An arginine on a strand of primosomal replication protein N, from Gammaproteobacteria, stands out at this site: the starting nanobody meets it with both CDR1 and CDR3.

Target sequence: MEENTITLSGTILEIEEPRFAPAGMPHQRFLLEHRSRQVEAGNPRIVQVKLLVEIRGELVRSAQRQVVVGQRVRVRGFLDRAGYSRSEYQDGTTGRTVLHAQMIETSP

Starting nanobody: QVQLQESGGGLVQAGGSLRLSCAVSGISVSDARMYWYRQAPGKQRELVAIIGIFGILGYADSAKGRFTISRDNTKNTVYLQMDNLKPEDTAVYYCNADFDSVNYWGQGTQVTVSS

This is the structural model for those sequences.
Amino acid sequence: MEENTITLSGTILEIEEPRFAPAGMPHQRFLLEHRSRQVEAGNPRIVQVKLLVEIRGELVRSAQRQVVVGQRVRVRGFLDRAGYSRSEYQDGTTGRTVLHAQMIETSP
Amino acid sequence: QVQLQESGGGLVQAGGSLRLSCAVSGISVSDARMYWYRQAPGKQRELVAIIGIFGILGYADSAKGRFTISRDNTKNTVYLQMDNLKPEDTAVYYCNADFDSVNYWGQGTQVTVSS
């Protein structure tokens, strides 16, 4: 079985208002900006990435205090590509990579 | 391949209005942070307006109250409505998309405001 577990920390830049699926399951997205210094092949580099994070179900409510613009958080979850929701994306190049959150906590 | 194409620039009298358009292909405008920048001759490029992925708007102080950024997801186009134009608004206006941590730029459209 292939693994897909990602942990990323950063600052919340934008937050979508919570929405509800037809069955009433809440979901919410936010944009997480990560900056860090990494070493790759012995060379230091600064990395910066803005990743869309999606929360579903009970985590939407339980993470309310952490999901605030400007808050630093650590998110653990798995990666997937956002759905290609409409026919104008027929060339297959328009979806975003999304971190589906399983756990969110404040980060120093 | 992501492409941004600005249009709607031109010559206008002070006090007039223009509507700039940024037609986007290759990504959805609703999946990106979309920006308008401008650059006047001899000056650094400066931010004018932002529309965030989730619709949050931002404006430079020089644009507040006069300019409005918007988007039409059906047409995959971002707009800048510019009202009460002043000579100091004369610049090349650029559309920018920040999509998945990559920035894409249009070619720019010239706006010239005569006194």

That arginine is target Arg96. Numbering is sequential along each chain, and all mutations are in the binder. Every structure and outcome here is computed with a structural model, so the effects are plausible but untested.

## Position 99

Problem: Binder Phe99 in CDR3 rests against target Thr94 and Arg96. What does Phe99Trp do?

Solution: Predicted affinity hardly changes, and the starting design stays. Tryptophan touches the same residues, so its larger ring apparently adds little.

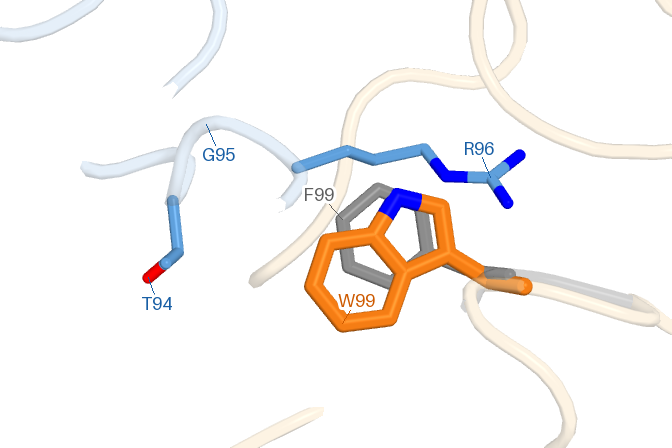
Phe99Trp, with the old side chain gray, the new one orange, and target Thr94, Gly95 and Arg96 blue. Only one of the repeated predictions is pictured each time, with dashes for its possible hydrogen bonds; the text goes by what most predictions agree on, which may be fewer bonds.

## Positions 53 and 56

Problem: In CDR2, Ile53 touches target Leu31 and hydrogen-bonds through its backbone to target Glu14, while Ile56 has no lasting contact. How does Ile53Leu/Ile56Lys fare?

Solution: It comes out ahead in the prediction and becomes the best design so far. Leu53 keeps the hydrogen bond and Lys56 finds no regular partner, so the contacts explain neither the gain nor which mutation supplies it.

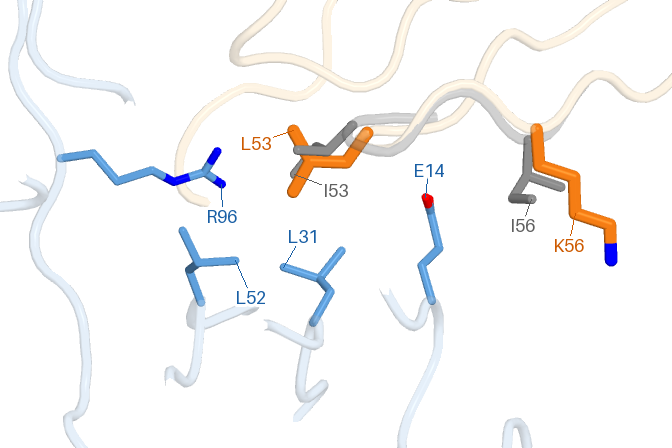
Ile53Leu/Ile56Lys with target Glu14 and Leu31.

## Position 31

Problem: Asp31 in CDR1 makes a backbone hydrogen bond to target Arg96. What follows from Asp31Phe?

Solution: Predicted affinity rises, and Phe31 joins Leu53 and Lys56 in the best design so far. The bond persists, while the ring lies against target Leu52, Ala82, Gly83 and Arg96, probably burying surface that aspartate left open. Binder Asp100 also regains a salt bridge to Arg96, and Phe99 reaches target Gly95.

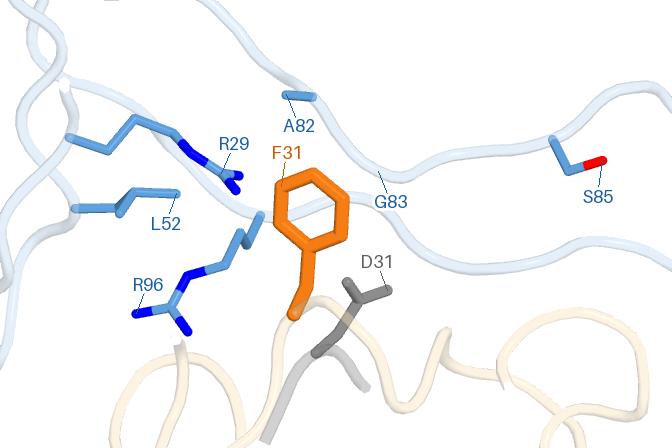
Asp31Phe with target Leu52, Ala82, Gly83 and Arg96.

## Position 98

Problem: Asp98 in CDR3 forms a salt bridge with target Lys50. What is the effect of Asp98Ile?

Solution: It is expected to hurt badly and is dropped. The model cannot place the binder reliably, perhaps because Lys50 loses its countercharge while lying near the binder's positive Arg33.

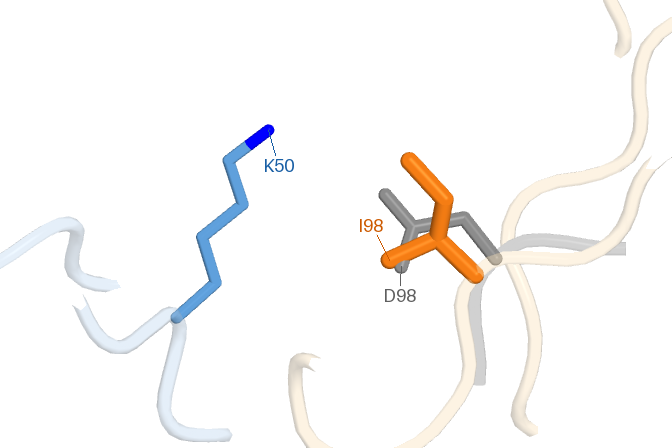
Asp98Ile with target Lys50.

## Leucine at 54

Problem: Phe54 in CDR2 nestles among target Glu14, Ile15, Glu16, Arg29, Phe30 and Leu52. How does Phe54Leu compare?

Solution: Predicted affinity falls sharply, so Phe54 stays. No dependable binding arrangement emerges. Leucine is hydrophobic too, but probably cannot fill this space as a flat ring does.

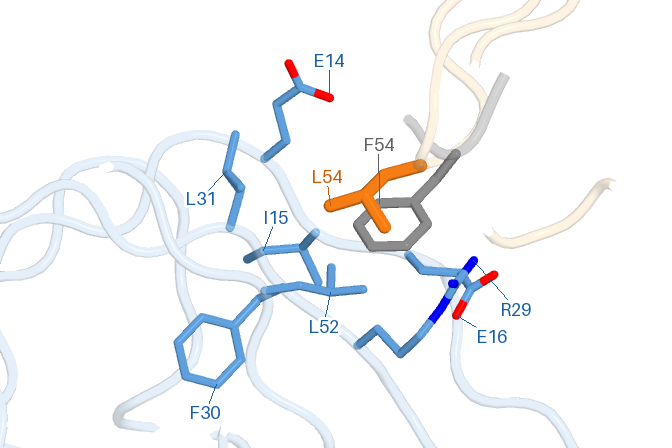
Phe54Leu with target Ile15, Arg29, Phe30 and Leu52.

## Tyrosine at 54

Problem: The same ring lies between target residues 14–16 and 29–30. What about Phe54Tyr?

Solution: This is predicted to impair binding severely and is set aside. The binder's placement becomes uncertain, suggesting that the added hydroxyl lacks room or a hydrogen-bond partner.

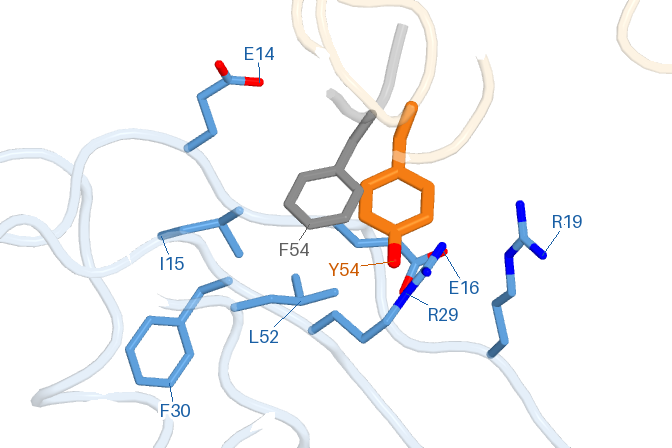
Phe54Tyr, laid onto the earlier design's pose, with target Ile15, Glu16, Arg29 and Phe30.

## Glycine at 99

Problem: Binder Phe99 now covers target Thr94, Gly95 and Arg96. What happens with Phe99Gly?

Solution: The mutant comes out far behind in the prediction and is discarded. Glycine only grazes Arg96, and hydrogen bonds vanish from binder Gly26 to target Thr94 and from binder Ser101 to target Lys50. The ring may brace neighboring contacts.

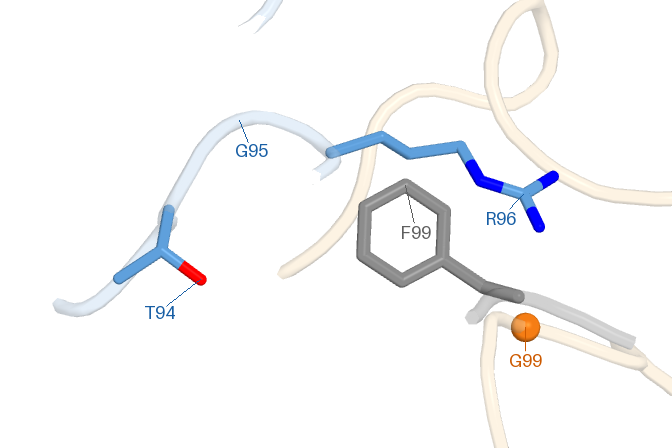
Phe99Gly with target Thr94, Gly95 and Arg96.

## Positions 31 and 34

Problem: Binder Phe31 contacts target Leu52, Ala82, Gly83 and Arg96, whereas Met34 has no consistent target partner. What does Phe31Asp/Met34Thr do?

Solution: It is predicted to destabilize the complex, and neither mutation is kept. Asp31 touches only Arg96, Thr34 gains nothing, and binder Asp100 loses its salt bridge. This fits the earlier benefit of Phe31, though Thr34 may contribute.

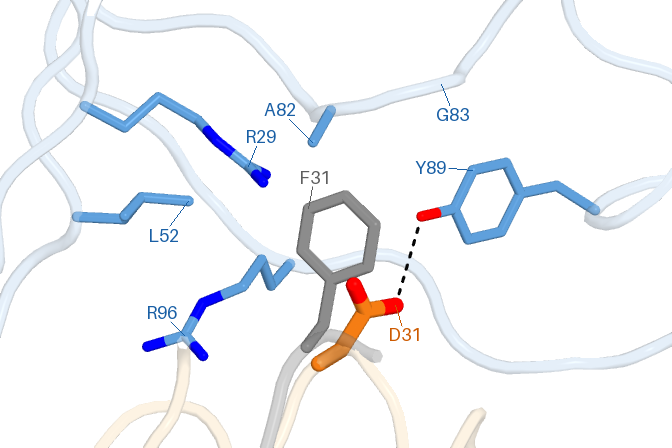
Phe31Asp with target Leu52, Ala82, Gly83 and Arg96.

## Positions 28 and 99

Problem: Ser28 in CDR1 brushes target Gly83 and Thr93, and Phe99 lies along target residues 94–96. How does Ser28Thr/Phe99Gln fare?

Solution: Predicted affinity falls steeply, and the pair is dropped. Thr28 skims target Gln90, Gln99 holds no lasting contact, and binder Phe31 leaves target Ala82 and Gly83. Losing the ring at 99 is a plausible cause, though not isolated here.

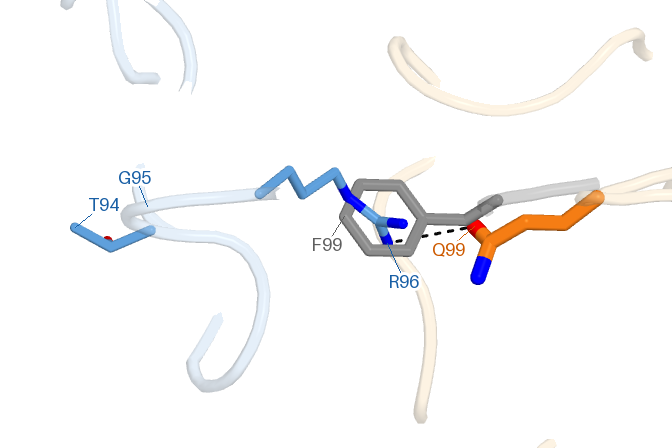
Phe99Gln with target Thr94, Gly95 and Arg96.

## Positions 53 and 100

Problem: Binder Leu53 bonds to target Glu14 and now touches target Leu31, while Asp100 pairs with target Arg96. What comes of Leu53Asn/Asp100Glu?

Solution: The pair is expected to hurt greatly and is rejected. Asn53 keeps the backbone bond but leaves Leu31, and Glu100 touches Arg96 without a salt bridge. Either lost hydrophobic contact or an overlong acid could be responsible.

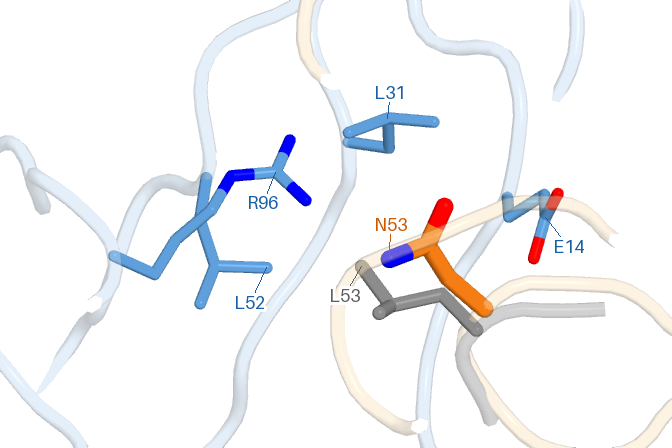
Leu53Asn with target Glu14 and Leu31.

## Positions 31 and 54

Problem: Binder Phe31 and Phe54 both touch target Leu52, among other residues. What does Phe31Glu/Phe54Arg bring?

Solution: It is predicted to destabilize the complex greatly, so both rings stay. The model finds no convincing fit, plausibly because charges are costly to bury where the rings sat.

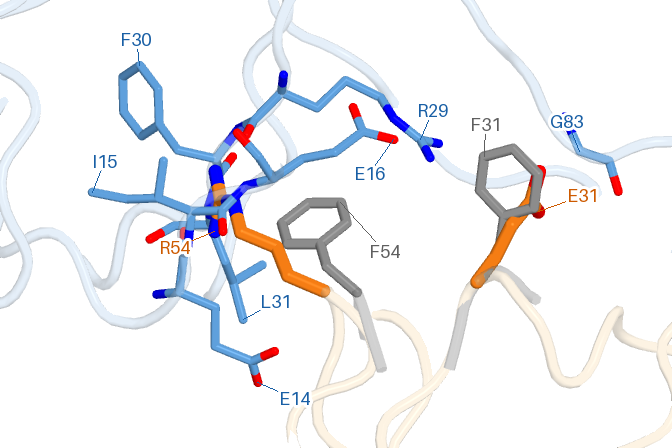
Phe31Glu/Phe54Arg, laid onto the earlier design's pose, with target Glu14, Arg29 and Gly83.

## Position 33

Problem: Arg33 in CDR1 lies against target Glu14 in a salt bridge, close to target Lys50. How does Arg33Lys compare?

Solution: It comes out far behind in the prediction, and Arg33 stays. Lys33 makes no stable contact, the binder shifts, and its Leu53 loses the bond to Glu14. Arginine's reach and broad charged group seem to matter beyond charge alone.

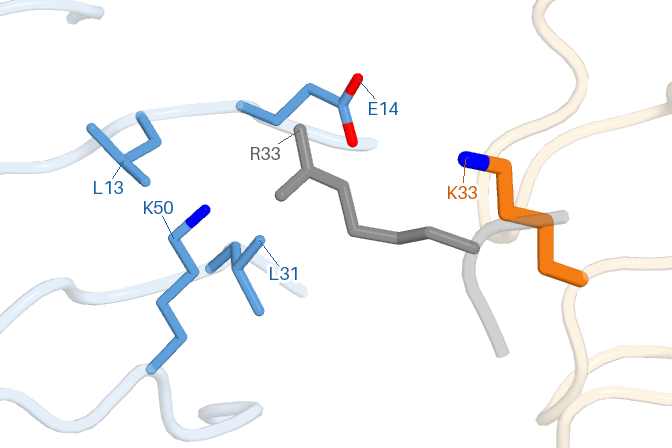
Arg33Lys with target Glu14 and Lys50.

## Positions 54 and 100

Problem: Binder Phe54 sits against target Ile15 and Phe30, and Asp100 pairs with target Arg96. What about Phe54Tyr/Asp100Leu?

Solution: A large fall in predicted affinity rules it out. The binder has no reliable placement. Tyrosine alone did this too, so the part played by Leu100 is unknown.

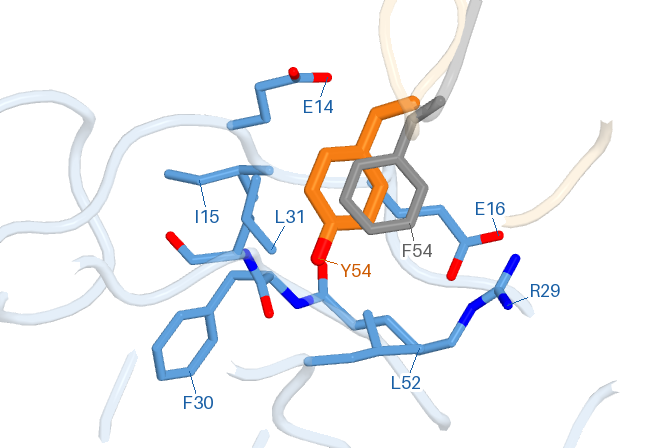
Phe54Tyr, laid onto the earlier design's pose, with target Ile15, Arg29 and Phe30.

## Positions 27 and 99

Problem: Ile27 in CDR1 grazes target Thr93 and Thr94, and Phe99 spans target residues 94–96. What does Ile27Leu/Phe99Ile do?

Solution: It is predicted to impair binding heavily and is not kept. Leu27 has no regular contact, Ile99 reaches only Arg96, and binder Gly26 loses its bond to Thr94. A branched chain may cover this loop less well than a ring, though Leu27 could share the blame.

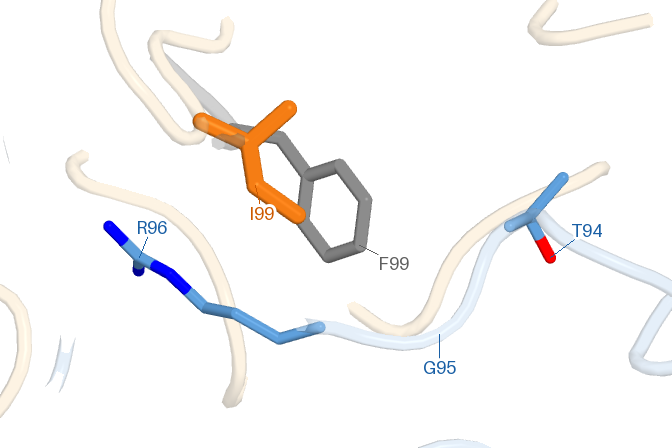
Phe99Ile with target Thr94, Gly95 and Arg96.

## Positions 26 and 100

Problem: Gly26 in CDR1 bonds backbone to backbone with target Thr94, and Asp100 pairs with target Arg96. How does Gly26Asp/Asp100Ser fare?

Solution: Predicted affinity falls a long way, and the mutant is dropped. Asp26 still bonds to Thr94, but Ser100 merely brushes target Lys50 and Arg96. The missing salt bridge is a likely factor, although the mutations cannot be separated.

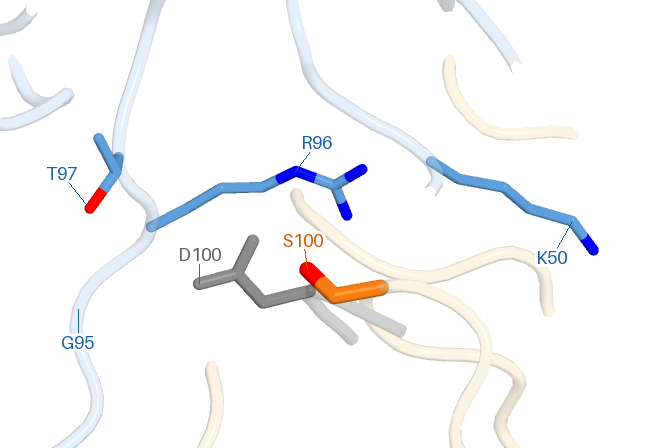
Asp100Ser with target Lys50 and Arg96.

## Positions 52 and 53

Problem: Binder Gly52 lightly contacts target Glu14, and Leu53 meets target Glu14 and Leu31. What follows from Gly52Asp/Leu53Gln?

Solution: This pair is expected to hurt severely and is discarded. No trustworthy complex emerges. Asp52 might crowd or repel Glu14, and glutamine may suit Leu31 poorly.

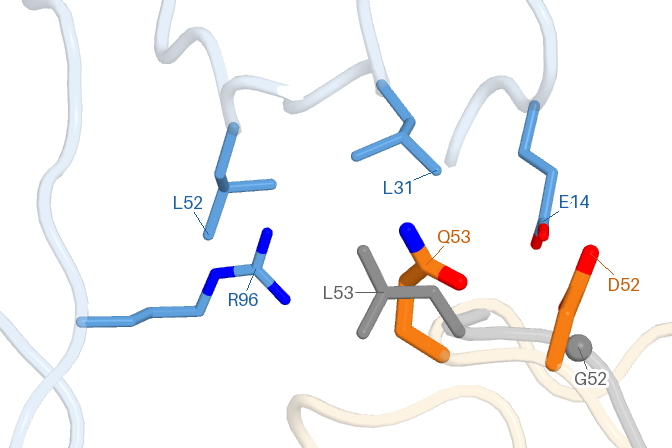
Gly52Asp/Leu53Gln, laid onto the earlier design's pose, with target Glu14 and Leu31.

## Aspartate at 54

Problem: Binder Phe54 has target Glu14, Glu16 and Phe30 among its neighbors. What happens with Phe54Asp?

Solution: It is predicted to destabilize the complex strongly, so Phe54 remains. The binder's position is unresolved. A small acid probably leaves the space unfilled and repels the glutamates.

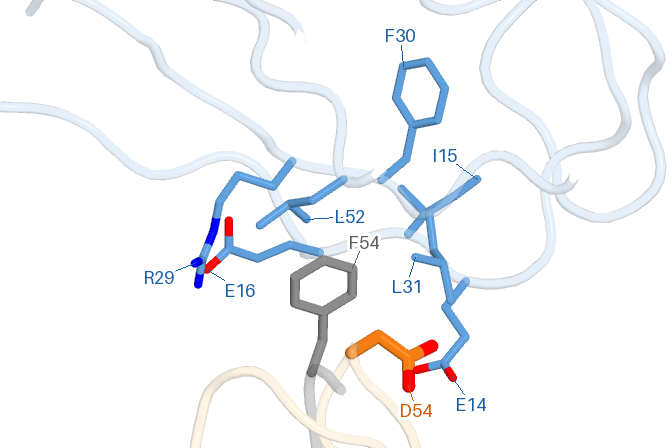
Phe54Asp, laid onto the earlier design's pose, with target Glu14, Glu16 and Phe30.

## Positions 56 and 57

Problem: Neither Lys56 nor Leu57 in CDR2 consistently touches the target. What does Lys56Gln/Leu57Ala do?

Solution: It comes out about level in the prediction, and the best design so far stands. The new residues also make no lasting contact, which may explain the tolerance.

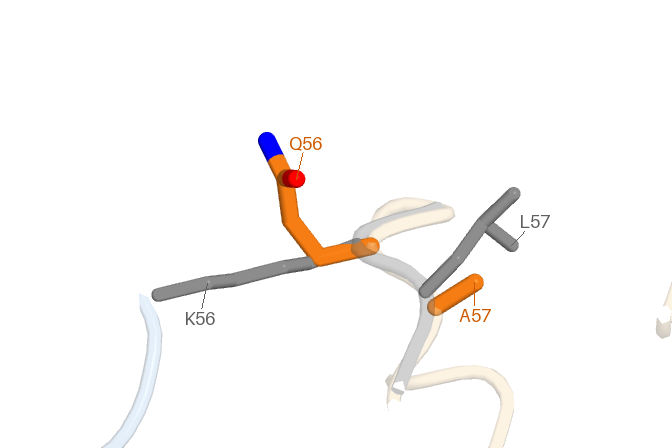
Lys56Gln/Leu57Ala, with no target residue near enough to draw.

## Positions 53 and 99

Problem: Binder Leu53 meets target Glu14 and Leu31, and Phe99 covers target residues 94–96. How does Leu53Asn/Phe99Trp compare?

Solution: Predicted affinity falls sharply, and the pair is rejected. The model settles on no clear arrangement. Tryptophan was neutral in the starting design, so suspicion falls on Asn53, though it is never tested alone.

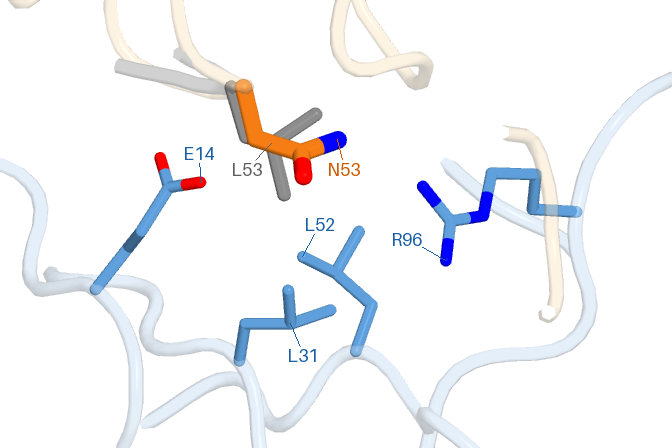
Leu53Asn with target Glu14 and Leu31.

## What the target wants

The best design overall carries Asp31Phe/Ile53Leu/Ile56Lys. It comes out far ahead of the start in the prediction, with moderate confidence in its interface.

Final sequence: QVQLQESGGGLVQAGGSLRLSCAVSGISVSFARMYWYRQAPGKQRELVAIIGLFGKLGYADSAKGRFTISRDNTKNTVYLQMDNLKPEDTAVYYCNADFDSVNYWGQGTQVTVSS

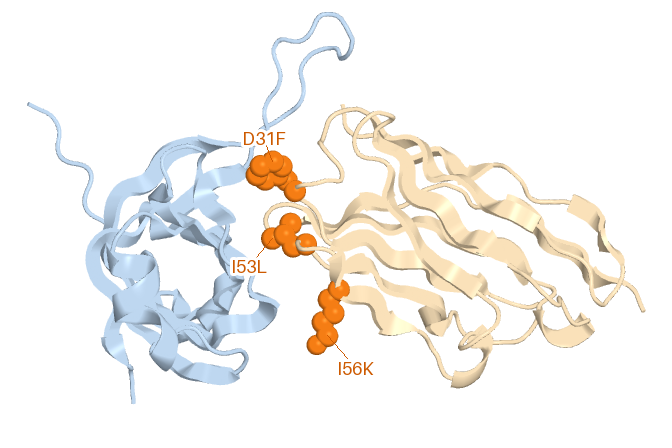
The final complex, with the target pale blue, the binder pale orange and side chains that differ from the start as orange spheres.

The predictions favor aromatic rings at binder positions 31, 54 and 99: Phe31 over target Leu52, Ala82 and Gly83, Phe54 beside target Ile15 and Phe30, and Phe99 along target residues 94–96. Around them, they favor salt bridges from binder Arg33, Asp98 and Asp100 to target Glu14, Lys50 and Arg96, respectively, and a hydrophobic residue at 53. The evidence for positions 53 and 100 comes only from paired mutations.

Binder positions 56 and 57 appear tolerant. The predictions argue against leucine, tyrosine or a charge at 54, against removing the ring at 31 or 99, and against giving up the salt bridges, even through a swap as mild as Arg33Lys.